# Fitting a nanobody to an ArsR family regulator

A cysteine sits in a surface loop of an ArsR family transcriptional regulator from Geovibrionaceae, just after an arginine, a glutamate and a leucine. Here we follow a 117-residue nanobody as a script tries substitutions against this protein, each time starting from the running best.

Target sequence: MENKVDVFKALGDNNRLRILSMLNVRELCVCEINAVLKVSMSTISSHLKILRNAGLVTSRKDGRWIIYRLETSNGERAALIRQSLGFIAEEQDIKDDLKKLGTVSPENCSTV

Starting nanobody: EVQLVESGGGLVQPGGSLRLSCAASGGSIYESFRGWFRQAPGKEREFVAAIYPKQGIRAYADSVKGRFTISADNSKNTAYLQMNSLKPEDTAVYYCAKISRSRKVDWGQGTLVTVSS

Computed backbone of the complex, before any changes:
């Protein structure tokens, strides 16, 4: 029961839902998420840790960057993500985030 | 590897319309297609419009909202930018771009749009 509760706890935050909505578009680094959310890099990293520990996102290294993407190999979690993002898709904050994301290029992400 | 070729640029009077096309080869335009950018003389390349077909989301720069419409046609492997009510400030080289799931950005060669009397 406890591991499944962590999934629902991870979904129960405004910033984490916004992060998931952006990752539904493409994989992102922390700097790209920061460009949209305007919260500190450390806050975003903490949110991503919570999401990863809940099995909702995964990561890989690409040089010195860590790249995050939605978990797609677990059918139950993928279905929860899809339903949760569908529930919030028409929220103005989500629409605004995705518009801002459209202006963010991986090439513009700071090095380091 | 996807190759992107822009077309449809030209000279048009203020208030006129043009439709830009971005034809893709070597891959589907629906996968990771991002949109259109432009670069005016002496300026940096700026965002114009993006489409996220799977999410059903279209995004536009504030300067083009209500005048430009982005779309894609998978059967023709082509994306479009319909530009209406053109202004002299829209004069630029227009580029289409695709960002792959692996974050690689592919750019086209550009097509010039000139809005002038």
């Amino acid at each position: 029961m406890e591991n499944k509760v962590d999934v629902f706890k991870a979904l129960g935050d405004n910033n984490r839902l916004r992060i998931l909505s952006m990752l539904n578009v493409r994989e992102l680094c922390v700097c790209e998420i920061n460009a949209v959310l305007k919260v500190s890099m450390s806050t975003i990293s903490s949110h991503l840790k919570i999401l990863r520990n809940a099995g909702l996102v995964t990561s890989r290294k690409d040089g010195r960057w860590i790249i995050y993407r939605l978990e797609t190999s677990n059918g139950e979690r993928a279905a929860l993500i899809r339903q949760s993002l569908g529930f919030i898709a028409e929220e103005q904050d989500i629409k605004d985030d995705l518009k801002k994301l459209g202006t963010v290029s991986p090439e513009n992400c700071s090095t380091v | 590897e996807v190759q992107l070729v822009e077309s449809g640029g030209g000279l048009v009077q203020p208030g006129g319309s043009l439709r830009l096309s971005c034809a893709a080869s070597g891959g589907s335009i629906y996968e990771s297609f991002r949109g259109w950018f432009r670069q005016a003389p002496g300026k940096e390349r700026e965002f114009v419009a993006a489409i996220y077909p799977k999410q059903g989301i279209r995004a536009y720069a504030d300067s083009v909202k209500g005048r430009f419409t982005i779309s894609a046609d998978n059967s023709k492997n082509t994306a479009y930018l319909q530009m209406n009510s053109l202004k002299p400030e829209d004069t630029a080289v227009y580029y289409c771009a695709k960002i792959s799931r692996s974050r690689k950005v592919d750019w086209g060669q550009g097509t010039l749009v000139t809005v002038s009397s």

All structures and effects on binding described here are computed, not measured. Numbering runs sequentially along each chain and follows no antibody scheme. The starting nanobody has no reliable predicted position on the target.

## Q55F

Q55F, in the nanobody's CDR2 loop, is predicted to improve binding greatly over the start. The complex now takes a definite shape, with F55 resting against target helix residues N24 and V25. An aromatic ring probably covers this patch better than a flexible, polar glutamine can. This variant becomes the running best.

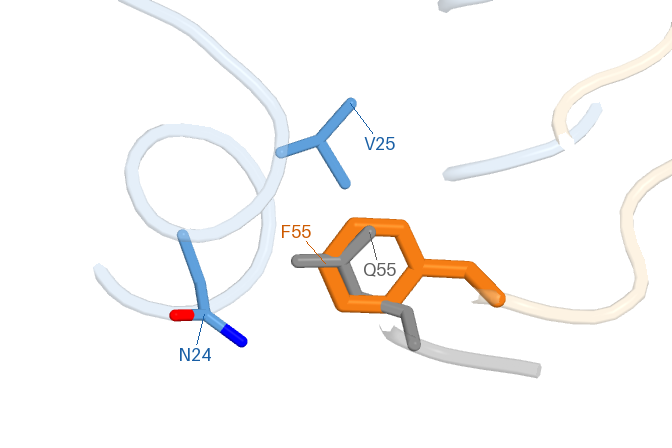
Q55F beside target N24 and V25, with the old side chain in gray, the new one in orange and target residues in blue. In every panel, a dashed line is a polar contact in that particular model; the description keeps to bonds found in a majority of the models.

## R101Q, S102R and R103V

With R101Q, S102R and R103V in CDR3, the nanobody is predicted to bind far more weakly than the running best, and it no longer docks convincingly.

Beforehand, R101 hydrogen-bonds to the backbone of target N24, V25 and E27, and the backbone of S102 bonds to target R60. R103 forms a salt bridge with target E32 while lying against E27, L28, C29, I67 and P106. With all three changed together, the blame cannot be divided, and none is kept.

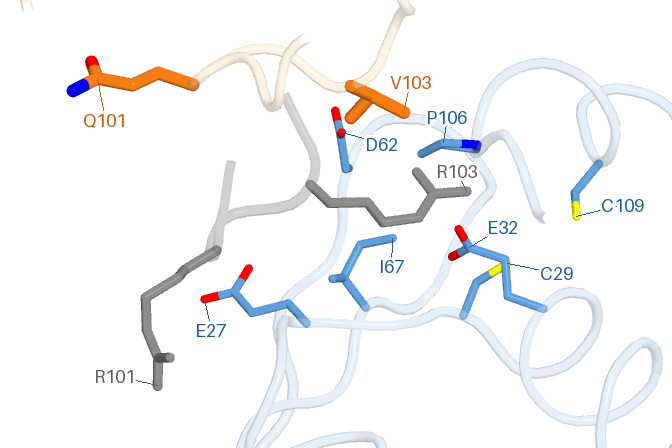
R103V and R101Q laid onto the earlier design's pose, near target E27, C29, E32, I67 and P106.

## Y52L, F55N and R103Y

There is reason to expect that combining Y52L, F55N and R103Y makes binding much weaker. In the running best, CDR2 residue Y52 touches target V25 and hydrogen-bonds to its backbone. The variant replaces that tyrosine, the F55 ring and the charge paired with target E32, and no dependable complex emerges. Any of these could be responsible, and the set is dropped.

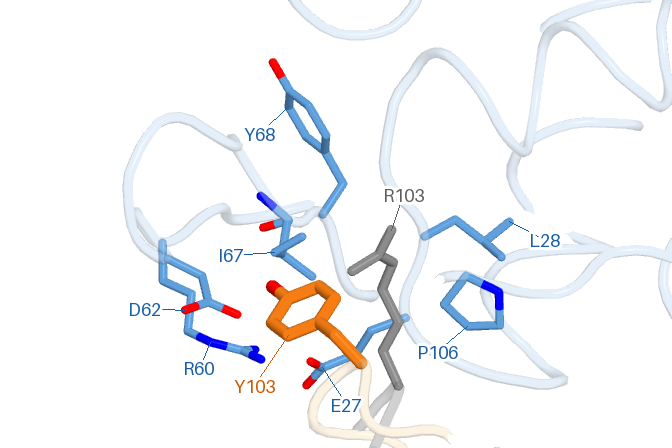
R103Y superimposed on the earlier design's pose, among target E27, L28, R60, I67 and P106.

## R103H

For R103H alone, the computed call is strongly unfavorable. The nanobody loses its settled position, so R103 stays. Histidine is shorter than arginine and mostly uncharged, so it probably cannot both stretch along the target's E27 to C29 loop and form a salt bridge with E32.

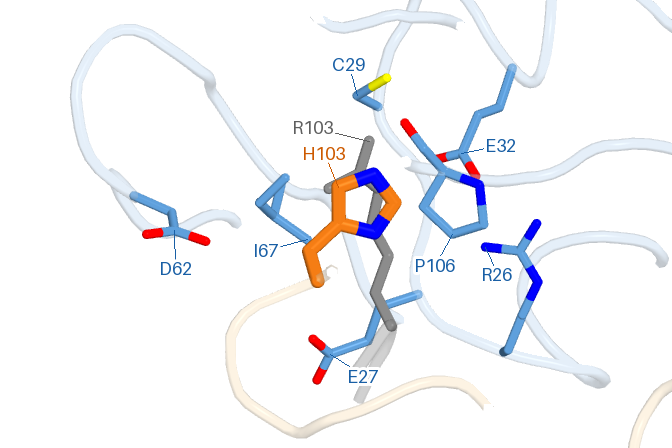
R103H placed on the earlier design's pose, with target R26, E27, C29, E32 and P106.

## F33G, F55W and R58G

Together, F33G, F55W and R58G are predicted to reduce binding relative to the running best. F33, in CDR1, lies against target V25, R26, L101 and G102, whereas glycine makes no lasting contact. W55 still covers target N24 and V25, and position 58 in CDR2 only grazes target K99 either way.

Elsewhere, Y52 and R103 lose their hydrogen bonds to the target backbone. Emptying position 33 is a plausible cause, though it is not isolated here. The variant is discarded.

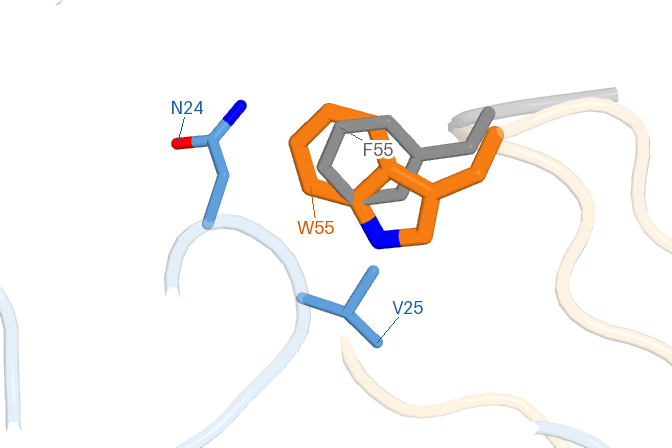
F55W next to target N24 and V25.

## F33Q, R101K and S102T

With F33Q, R101K and S102T, the nanobody is modelled as binding more strongly than the running best. Q33 trades the ring's broad contact for a hydrogen bond to the backbone of target G102, which it still touches. K101 keeps the bonds to target N24 and E27 but gives up the one to V25. T102 retains the backbone bond to target R60 and adds packing against E27.

The new polar contact and threonine's extra methyl group may both help, but their shares are unknown. All three substitutions carry forward.

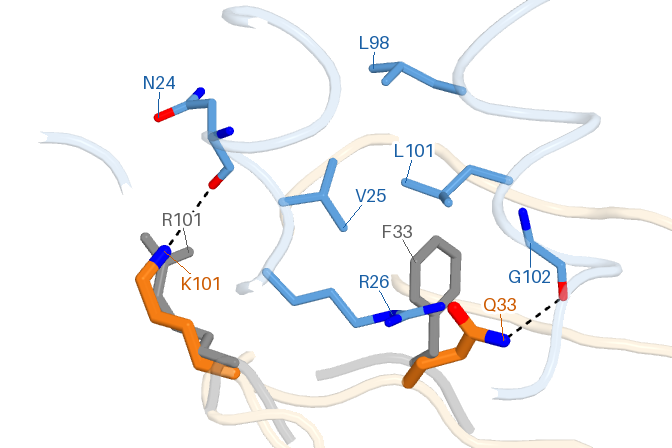
F33Q and R101K with target N24, V25, R26, L101 and G102.

## V105R

V105R, in CDR3, can be expected to make binding much weaker. Valine sits against target P106 and E107. Arginine leaves the proline, gaining a salt bridge to E107 and a hydrogen bond to target S105.

Meanwhile, nanobody W107 loses its hold on target E107, and R103 comes away from target C29. The new polar contacts apparently fail to repay the disturbance to their neighbors, and V105 stays.

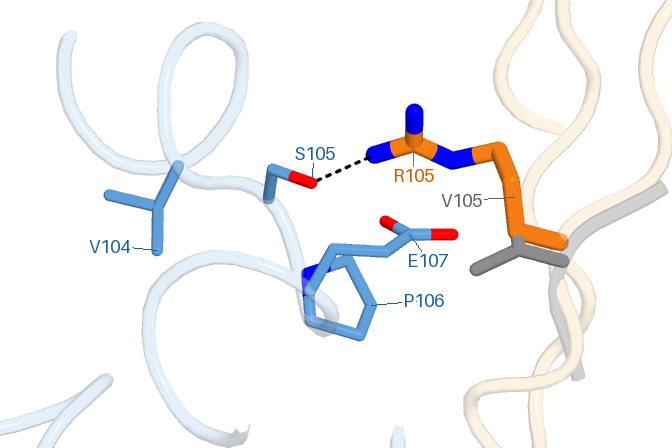
V105R alongside target V104, S105, P106 and E107.

## Y52A

The predicted verdict on Y52A is strongly unfavorable. In the running best, Y52 now meets target V25 through packing alone. Alanine has no persistent contact there, and nanobody Q33 also stops packing against target G102. A methyl group seems too short to span the gap, so the substitution is dropped.

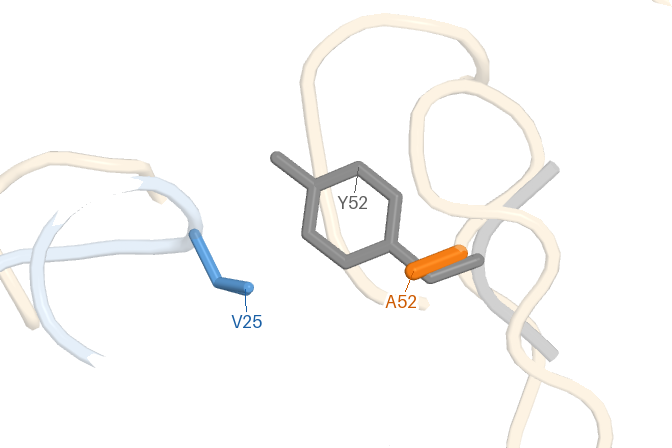
Y52A opposite target V25.

## Q33M

What Q33M does to predicted binding is reduce it. Methionine still touches target G102 but loses glutamine's hydrogen bond to that backbone, and nanobody R103 loses contact with target C29. The two side chains are similar in size, which suggests that the polar amide matters here. Q33 is retained.

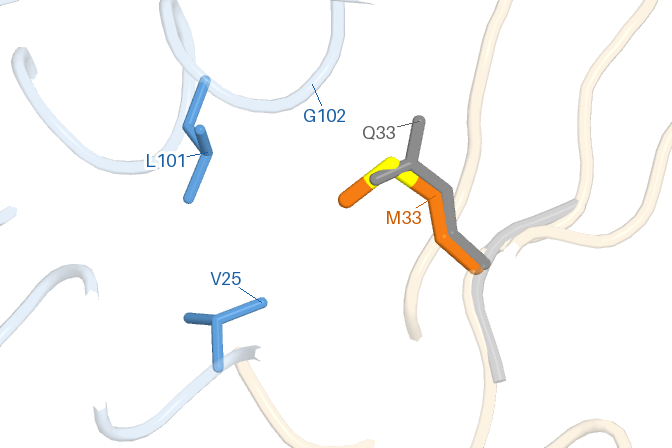
Q33M near target V25, L101 and G102.

## Y52G

The Y52G variant is computed to bind far more weakly than the running best. Position 52 no longer reaches target V25, and the losses spread: nanobody Q33, F37 and F55 stop packing against target G102, S105 and N24, respectively. As with alanine, the inference is that bulk here supports the surrounding interface, and glycine may also loosen the loop. It is not kept.

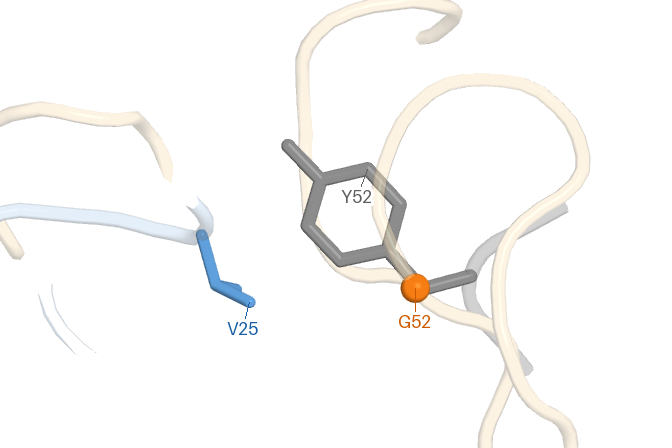
Y52G shown with target V25.

## R103M

There is reason to expect much weaker binding from R103M. Methionine preserves much of arginine's packing, against target L28, C29, I67 and P106, and adds W65. It also removes a positive charge from beside target R26.

However, the E32 salt bridge and E27 contact disappear, while packing shifts elsewhere. A long nonpolar chain seems insufficient where the target presents acidic groups, so arginine remains.

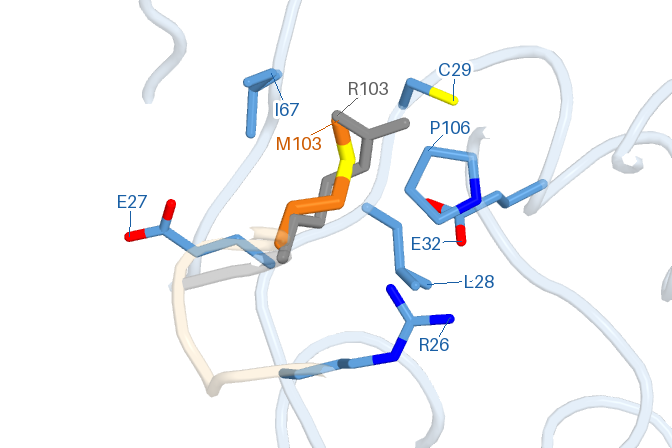
R103M among target R26, E27, L28, C29, E32, I67 and P106.

## R58K, K101R and R103W

For R58K, K101R and R103W together, the modelled effect on binding is unfavorable. Position 58 still only brushes target K99, and R101 regains its bond to the backbone of target V25. W103 spreads across the target's E27 to C29 loop and reaches D62 and W65, with a hydrogen bond to E32 replacing the salt bridge.

Target E107 gains a salt bridge with nanobody R45 but loses its hydrogen bond with W107. The missing charge at 103 may outweigh the added contacts, although the substitutions cannot be separated. The running best is unchanged.

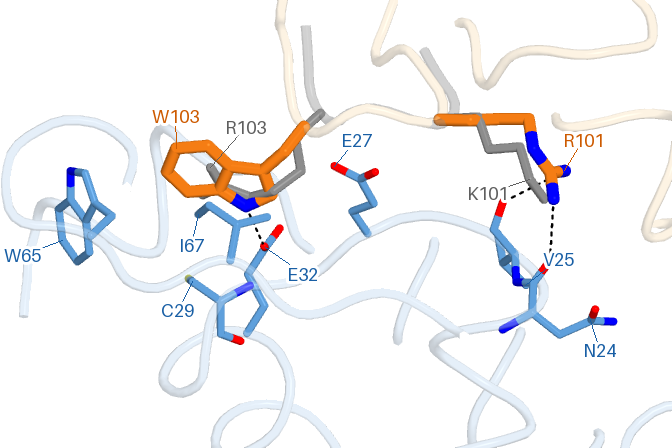
R103W and K101R with target N24, V25, E27, C29, E32 and W65.

## A59D

A59D, in CDR2, is predicted to reduce binding sharply. Alanine only skims target K99 and T103, yet with aspartate the nanobody cannot be placed reliably. Such light contacts do not explain the loss, though there may be too little room or water for a carboxylate, even near a lysine. A59 stays.

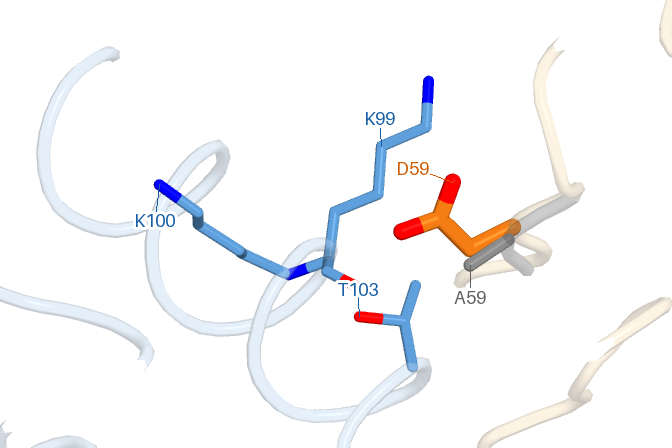
A59D overlaid on the earlier design's pose, beside target K99, K100 and T103.

## Q33N, I99W and T102R

Carrying Q33N, I99W and T102R, the nanobody is expected to bind far more weakly than the running best. No clear docking arrangement remains. The variant shortens the amide side chain that reaches target G102, puts a large ring where CDR3 residue I99 meets target R26 and P106, and adds positive charge near target R60. Lost reach, crowding and repulsion are all possible causes. None of the three is adopted.

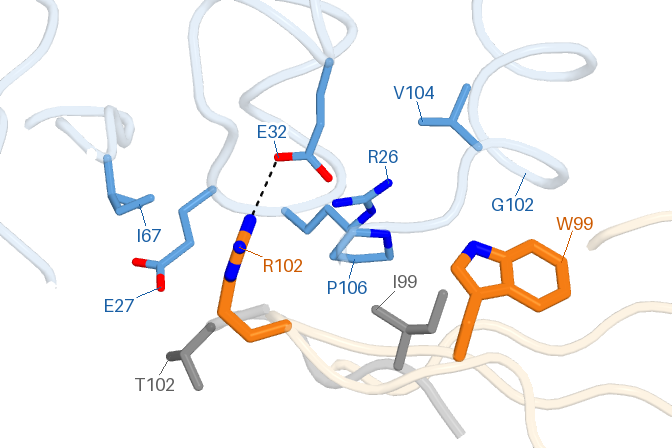
I99W and T102R with target R26, E27, E32, I67 and P106.

## Y52L

There is reason to expect that Y52L alone makes binding stronger. Leucine keeps the contact with target V25 and adds L98, so its branched hydrocarbon appears to fit between them better than a flat ring.

Nearby, nanobody Q33 gains hydrogen bonds to target R26 and the backbone of L101 and V104, while K101 loses its bond to target N24. The variant becomes the running best. It also suggests that the earlier loss with Y52L, F55N and R103Y came from one or both of the other substitutions.

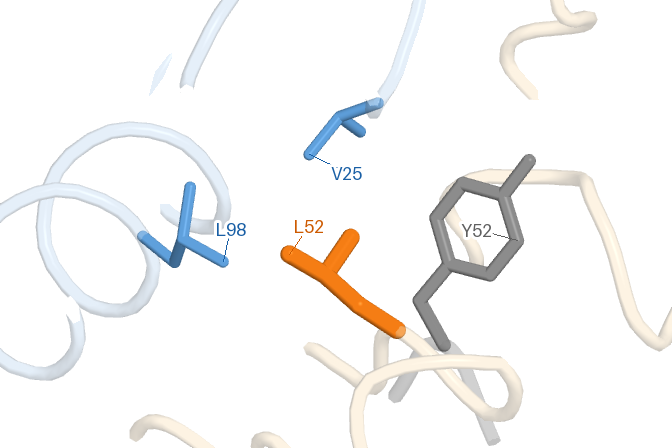
Y52L beside target V25 and L98.

## Q33K

The computed call on Q33K is strongly unfavorable. Lysine still bonds to the backbone of target G102 and V104, but loses the bonds to L101 and R26 and brings a positive charge close to that arginine. Nanobody L52, I57 and R103 also part from target L98, K95 and C29, respectively.

Glutamine can both donate and accept hydrogen bonds, whereas lysine's charged tip only donates, which may explain the difference. Q33 stays.

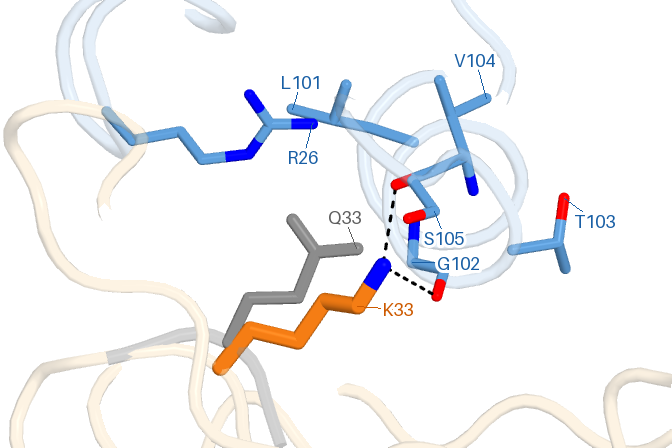
Q33K among target R26, L101, G102 and V104.

## K101D

What K101D does to predicted binding is reduce it greatly. In the running best, K101 touches the target only through a backbone-to-backbone hydrogen bond with E27, which aspartate could in principle also make. Yet the variant has no trustworthy bound position. Repulsion from the acidic E27 or a change in CDR3 shape might be responsible. K101 is kept.

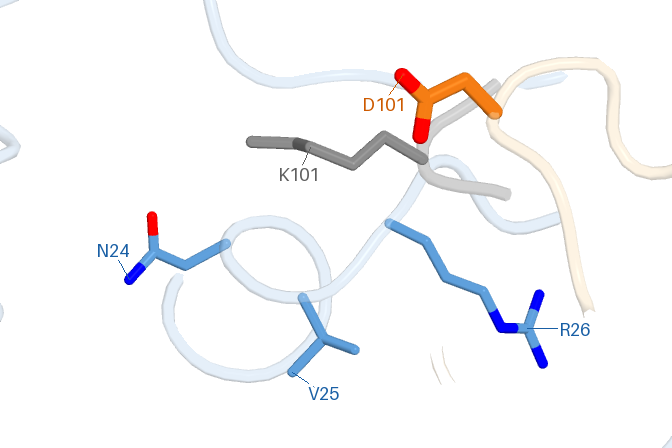
K101D set onto the earlier design's pose, near target N24, V25 and R26.

## The final design

The overall best carries F33Q, Y52L, Q55F, R101K and S102T. It is predicted to bind far better than the start, with a confidently modelled interface.

Final sequence: EVQLVESGGGLVQPGGSLRLSCAASGGSIYESQRGWFRQAPGKEREFVAAILPKFGIRAYADSVKGRFTISADNSKNTAYLQMNSLKPEDTAVYYCAKISKTRKVDWGQGTLVTVSS

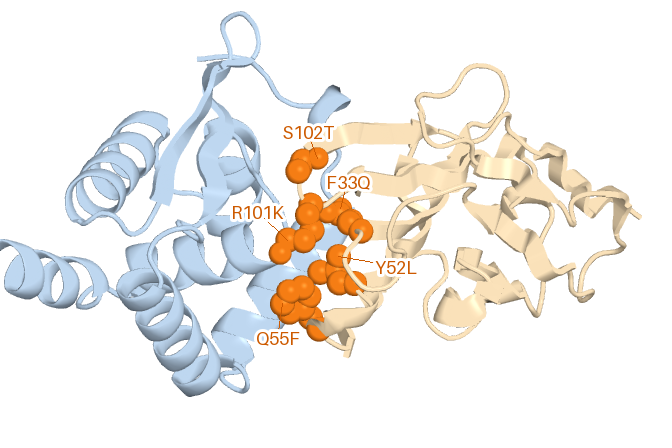
The whole final complex, with the target in pale blue, the nanobody in pale orange and side chains that differ from the start as orange spheres.

## What this target wants from a binder

The predictions favor hydrophobic cover for target V25 and L98, supplied by leucine at nanobody position 52 and phenylalanine at 55, with I57 alongside. At position 33 they favor glutamine, whose neutral amide can link target R26 with the backbone of L101, G102 and V104.

In CDR3, they favor arginine at 103, long enough to lie along target E27, L28 and C29 and charged to pair with E32. Nanobody K101 and T102 contribute backbone hydrogen bonds, I99 and V105 give target P106 nonpolar neighbors, and framework W107 engages target E107.

The predictions argue against tiny side chains at 52, methionine or lysine at 33, uncharged replacements at 103, aspartate at 59 or 101, and arginine at 105, where a new salt bridge comes at the cost of the contacts around it.